# Side-chain swaps in a minibinder for an ImpA family domain

The starting design is an 82-residue, three-helix minibinder lying against a type VI secretion system ImpA family N-terminal domain-containing protein from Gammaproteobacteria.

Target: MAGNTERLLKTGGDPRALADFTALRGELNKLAHPARPDVDWVRVEQLCLALFRQNGVELQTAVDFTLARTHTVGLAGLCEGLELLAGLVCHQWRGLWPPQTHARVALLASV

Starting design: QNGFARYMREMKKALRSLAKQGLVDIDEIDSEIDKFEKRIKRVEKRAERAEKNGDEEEREEALEQKELLEALFDILDDVDDQ

In silico complex, binder last:
Amino acid sequence: MAGNTERLLKTGGDPRALADFTALRGELNKLAHPARPDVDWVRVEQLCLALFRQNGVELQTAVDFTLARTHTVGLAGLCEGLELLAGLVCHQWRGLWPPQTHARVALLASV
Amino acid sequence: QNGFARYMREMKKALRSLAKQGLVDIDEIDSEIDKFEKRIKRVEKRAERAEKNGDEEEREEALEQKELLEALFDILDDVDDQ
């Protein structure tokens, strides 16, 4: 399974300097907005794919991609995204950005 | 601040909405659940071996991976309970 990282993707570094990441964050900030503005899920999906090509795969964008695919494709999209996330967790753990475990700590701190 | 927890909740909402519209194939959900259960068991065994060997770093890593896999599993399990 370690070979899957070479087959599929490089793990990516910090995506925050990329304009596509800024745009992605702008759309997804709507999820925390009390006025419930509509998210453009097709755009979210496209931004995620662009980031995978430009930066490589990192955990936050993989989660965003899974959510967007669920909205644009449905169950098959969710399952594809969950398989991506499982692969990152199981086979690319040490190469993931962020290098600290704060994204993982955020999941563990769920209330 | 807990962006991943928010995304997990949003995934559950999206999947529940699809289920209410009759757009969820239960066999596909069950197949994915089975895959995650096997992954979780493998990571549990890894944590057990690490503990037996006194490898605290490996044990912690396996338990962190388990927690994330369980969060993903919970998305699927939430819909299957309906």

Binder helix 1 rests on target L31, V63 and L67, helix 2 runs along target L75 to C90, and helix 3 covers target L82 to W93. All structures and binding effects here are a model's predictions, and none is measured.

Each candidate is built on and compared with the baseline, the best design so far. Residues belong to the binder unless marked as the target's.

## 1. E32K and E67L

E32 lies against target C79 and the like-charged E83, while E67 has no lasting contact. What do lysine and leucine do here?

The candidate is expected to be a much weaker binder. K32 keeps only target C79, L67 grazes target V105, and K35 forms a salt bridge with target E83. Removing a repulsion looks helpful, so the contacts leave this loss unexplained.

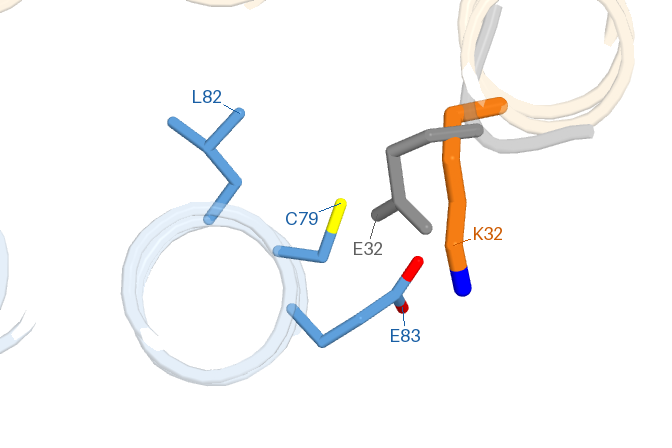
E32K beside target C79, L82 and E83, with the old side chain gray, the new one orange and target residues blue. Here and below, any dashes link polar atoms that lie close in one sampled model; some don't hold up in repeat predictions, and the text doesn't count them.

## 2. E10Q and M11Y

E10 touches target L31 and L67, and M11 sits on target V63, T66 and L67. How do glutamine and tyrosine fare?

They come out far behind in the prediction, with no reliable placement of the binder. A rigid ring may fit poorly where flexible methionine lies, though the lost charge could also matter.

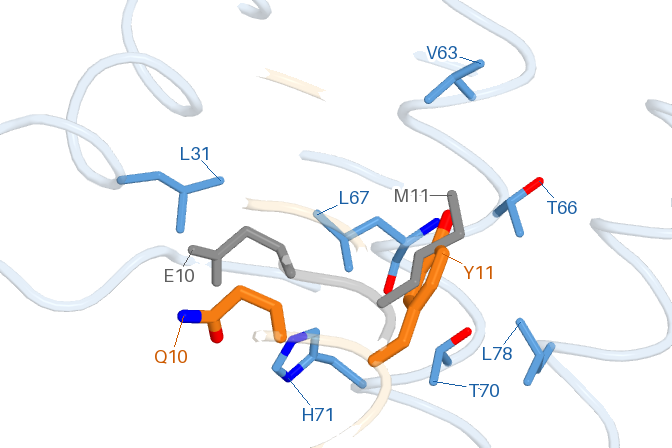
M11Y and E10Q near target L31, V63, T66 and L67.

## 3. E61D and E64A

E61 contacts target W93 and pairs with target R94, while E64 brushes target W93 and T101. What happens when both are shortened?

The change is computed to be favorable, and both swaps enter the baseline. D61 keeps its contacts and adds a hydrogen bond to target W93, against which A64 now packs, although Q65 loses a hydrogen bond to the target backbone. Shorter side chains probably let the indole ring nestle closer.

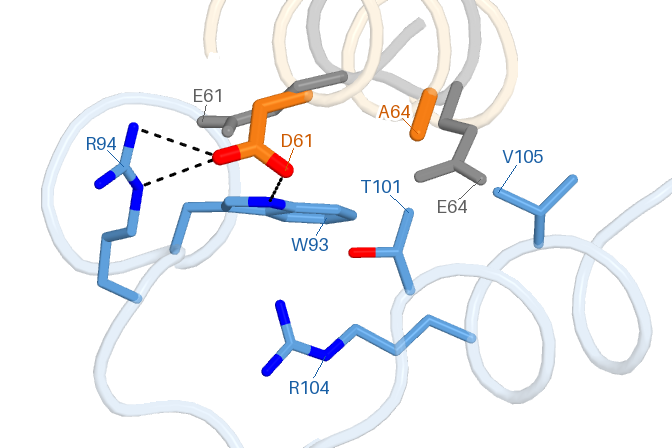
E61D and E64A around target W93, R94 and T101.

## 4. M11S and D61Q

M11 covers target V63, T66 and L67, and D61 engages target W93 and R94. What follows from making both neutral and polar?

A weaker binder is expected. S11 hardly reaches target L67, and Q61 keeps the hydrogen bond to target W93 but loses the salt bridge. Either the reduced packing or the missing charge could be responsible.

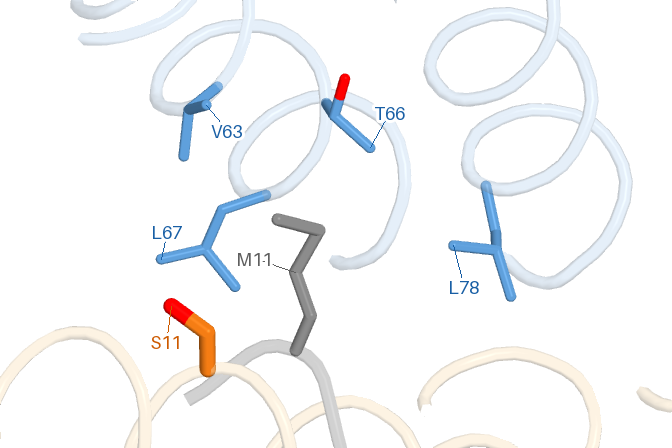
M11S near target V63, T66 and L67.

## 5. A5L and M11N

A5 only skims target V111, whereas M11 rests on target V63, T66 and L67. How does the prediction treat leucine and asparagine?

It puts them far behind. The binder shifts, and L5 reaches target L108 and A109, but N11 holds no stable contact. As with serine, a small polar group seems a poor cover for this largely nonpolar patch.

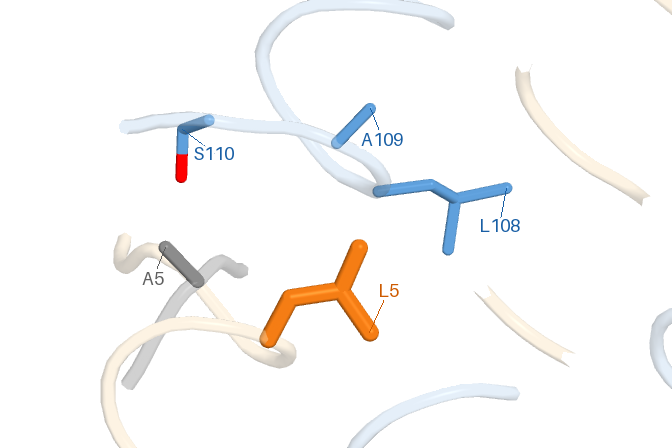
A5L near target L108, A109 and S110.

## 6. D25S and A71V

D25, in a loop, grazes target L75, and A71 grazes target L108. What do serine and valine change?

The pair is computed to be strongly unfavorable. Both contacts stay marginal, while M11 rearranges and Y7 loses a hydrogen bond to target R25. The cause is unclear, though valine's low helix propensity may contribute.

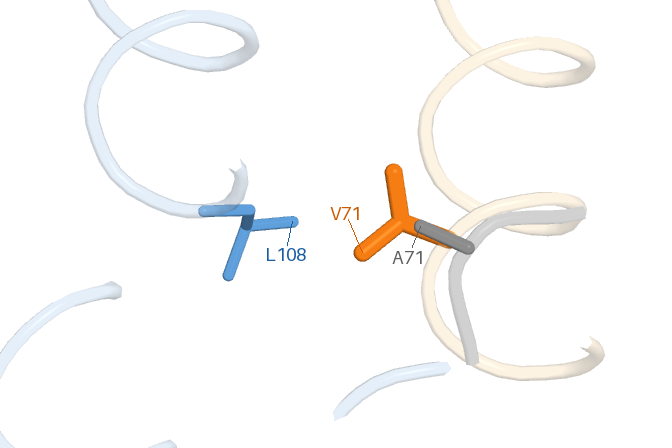
A71V beside target L108.

## 7. F4Y and E67K

F4 now lies on target L107 and L108, and E67 on target V105. What comes of an added hydroxyl and a reversed charge?

This candidate comes out ahead in the prediction and becomes the baseline. Y4 contacts target A106 and L107, and K67 stays on target V105. No new polar bond explains the gain, and neither swap can be credited alone.

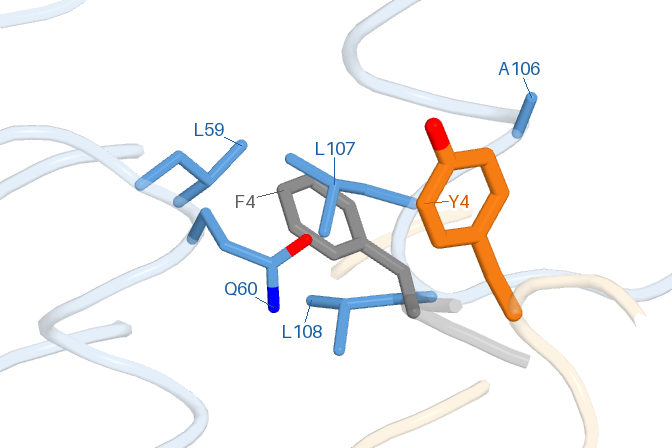
F4Y among target A106, L107 and L108.

## 8. E32L and A64L

E32 meets target C79 and E83, and A64 meets target W93. How does leucine do at both sites?

The result is expected to be a far weaker binder, and no dependable pose emerges. Leucine might crowd target W93 where alanine fits, but the swap at 32 could equally be responsible.

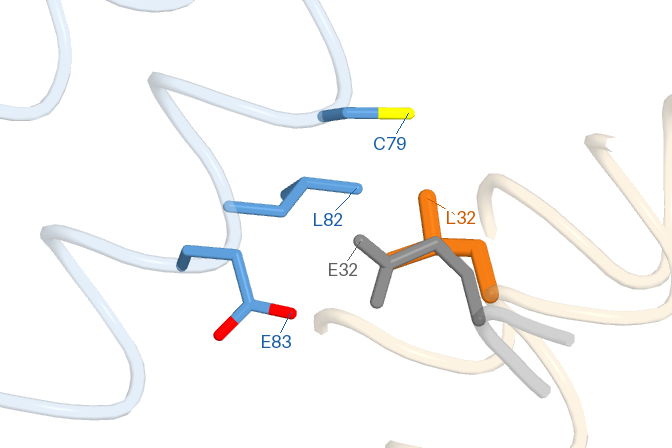
E32L near target C79, L82 and E83.

## 9. Q1D and E10W

Q1 has no persistent contact, while E10 touches target L31 and L67 and pairs with target R36. What is the effect of aspartate and tryptophan?

It is computed to be highly unfavorable. Neither new residue settles on the target. Losing the salt bridge is a plausible cost, and glutamine at 10 also lacks the acidic group.

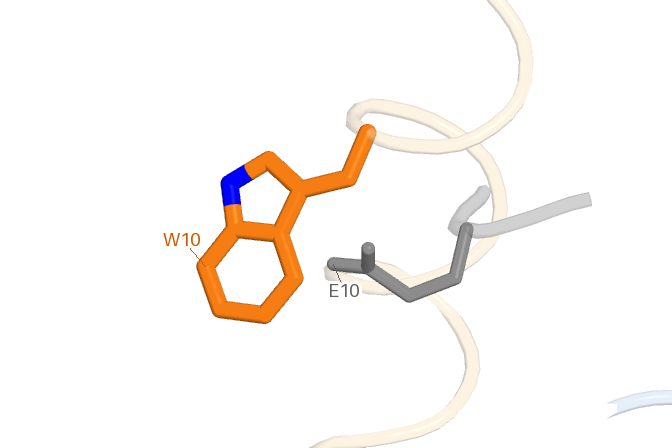
E10W, with no target residue near enough to draw.

## 10. E32D and L68I

E32 sits by target C79 and E83, and L68 lies among target V89, W93, R104, V105 and L108. Do such conservative swaps matter?

They come out behind in the prediction. D32 remains near the negative charge of target E83 without packing against it, and both I68 and L69 lose target V89. Isoleucine's earlier branch may fill this pocket less well.

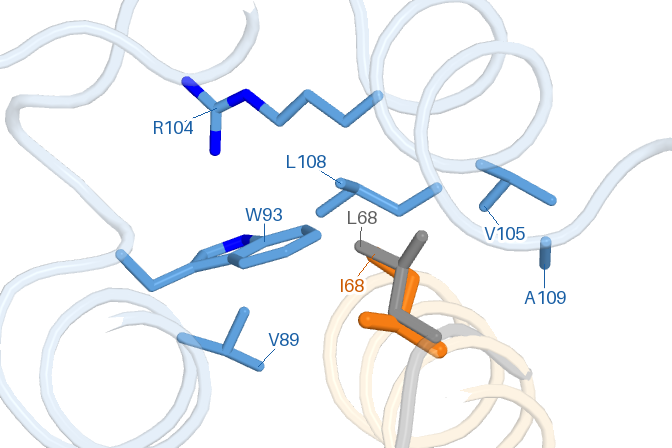
L68I among target V89, W93, R104, V105 and L108.

## 11. Q1W and R39W

Q1 is unengaged, while R39 pairs with target E83 and lies across target A86 and C90. What do two tryptophans bring?

They are expected to make a weaker binder. W1 finds target L107, and W39 packs on target E83 and A86 but misses C90. K35 takes over the salt bridge, yet arginine's combination of reach and charge may suit this site better.

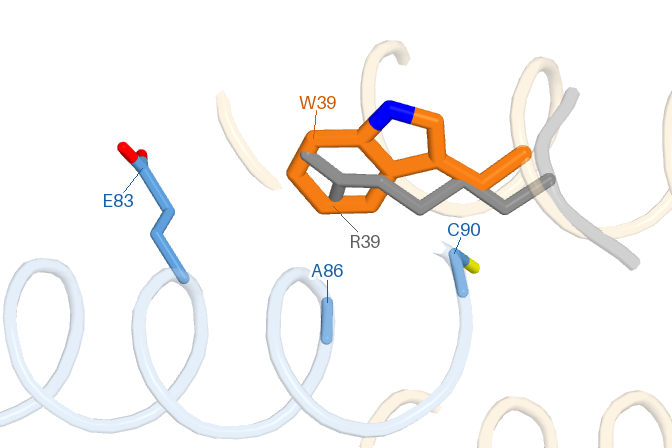
R39W beside target E83, A86 and C90.

## 12. N2S and A14R

N2 makes no regular contact, and A14 rests on target H71. Where do serine and arginine leave the design?

It comes out ahead in the prediction, and both swaps are kept. S2 only brushes target L31 and A32, and R14 target H71. The larger change is at Y4, which now packs on target L28 and L31 and replaces Y7 in hydrogen bonding to target R25. The benefit may therefore be indirect, through a reseating of helix 1.

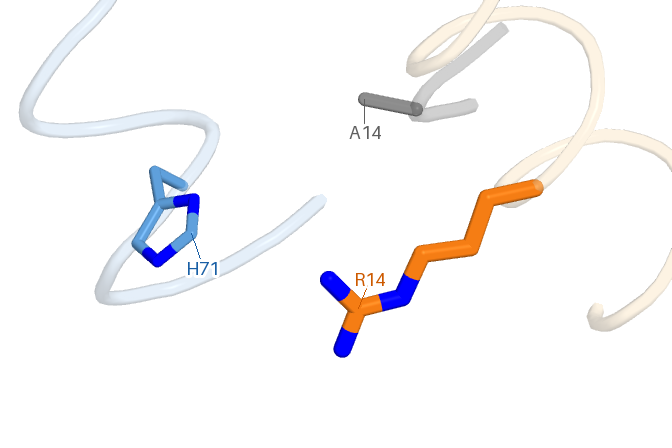
A14R beside target H71.

## 13. Y4L and E32M

Y4 hydrogen bonds to target R25, Q60 and D64 and packs on target L28, L31, V63 and L67. E32 adjoins target C79 and E83. How do leucine and methionine compare?

They are computed to be very unfavorable. L4 moves to target L59, Q60 and V63, with no hydroxyl for hydrogen bonding, while M32 adds target L82. Losing tyrosine may outweigh that extra packing, though every replacement of E32 also accompanies a loss.

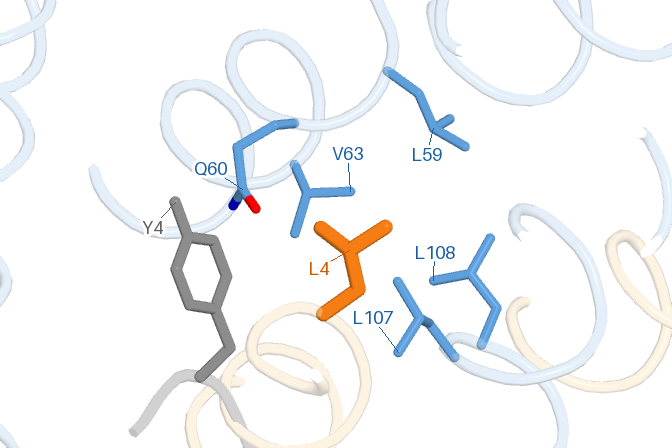
Y4L near target L59, Q60 and V63.

## 14. L15V and F36Y

L15 touches target G74 and L75, and F36 covers target L82 and A86. What do a shorter branch and a new hydroxyl do?

The candidate is expected to be a weaker binder. Y36 adds hydrogen bonds to target E83 and the nearby backbone, but V15 moves to target L78, and Y4 leaves target R25, L28 and L31. The new bonds may not repay the cost of burying a hydroxyl or shortening L15.

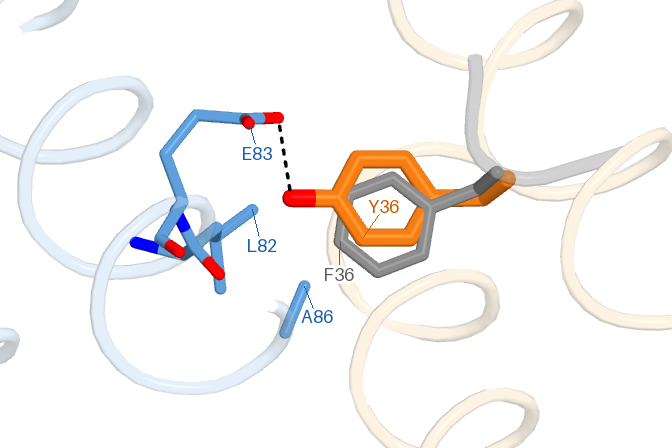
F36Y beside target L82, E83 and A86.

## 15. Y4I and Y7F

Y4 occupies its site by target R25 and L28, and Y7 contacts target L31, W41 and L67. What happens when both become nonpolar?

The design falls behind in the prediction. Its pose changes, taking I4 to target L59 and V111 and F7 to target V63, T66 and L67. Neither can hydrogen bond to target R25, which may let helix 1 drift.

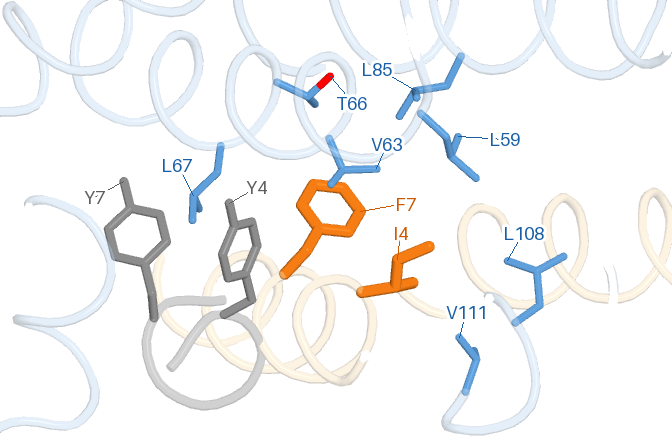
Y4I and Y7F near target L59, V63, T66, L67 and V111.

## 16. M8I and L72M

M8 touches target L67 and V111, and L72 touches target L82, L85 and L108. What does exchanging these hydrophobic side chains do?

The prediction is about level, so the baseline stays. M72 keeps the same partners, and I8 moves to target L108. Y4 gives up target R25, L28 and L31 while Y7 regains R25, suggesting that helix 1 has more than one workable seating.

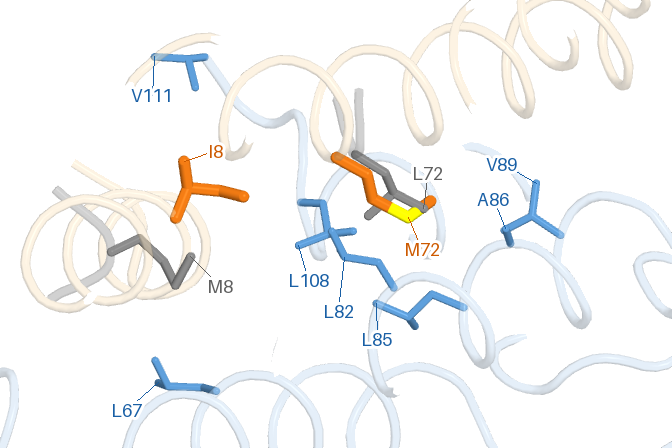
L72M and M8I near target L67, L82, L85, L108 and V111.

## What the predictions favor

The best design is candidate 12, carrying N2S, F4Y, A14R, E61D, E64A and E67K. Its interface is confidently modelled, and it is expected to be a much stronger binder than the start.

Final design: QSGYARYMREMKKRLRSLAKQGLVDIDEIDSEIDKFEKRIKRVEKRAERAEKNGDEEEREDALAQKKLLEALFDILDDVDDQ

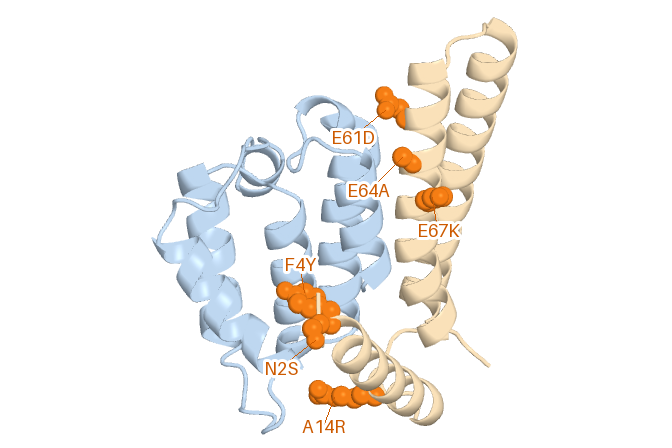
The final complex, with the target pale blue, the binder pale orange and side chains changed from the start as orange spheres.

Since all swaps come in pairs, single-position preferences are inferences. On helix 1, the predictions favor tyrosines at 4 and 7, with a hydroxyl available to target R25, an acid at 10 for target R36, and flexible, nonpolar methionine at 11.

Elsewhere, L15, F36, L68, L69, L72 and L76 cover the mostly hydrophobic surface from target G74 to W93, with methionine apparently tolerated at 72. Arginine suits 39, opposite target E83, while a short acid at 61 and alanine at 64 suit target W93.

The predictions discourage aliphatic residues at 4, polar or aromatic ones at 11, tryptophan at 10 or 39, and β-branched ones at 15 or 68. They also favor keeping E32: despite the like charge of target E83, every candidate that replaces it comes out behind.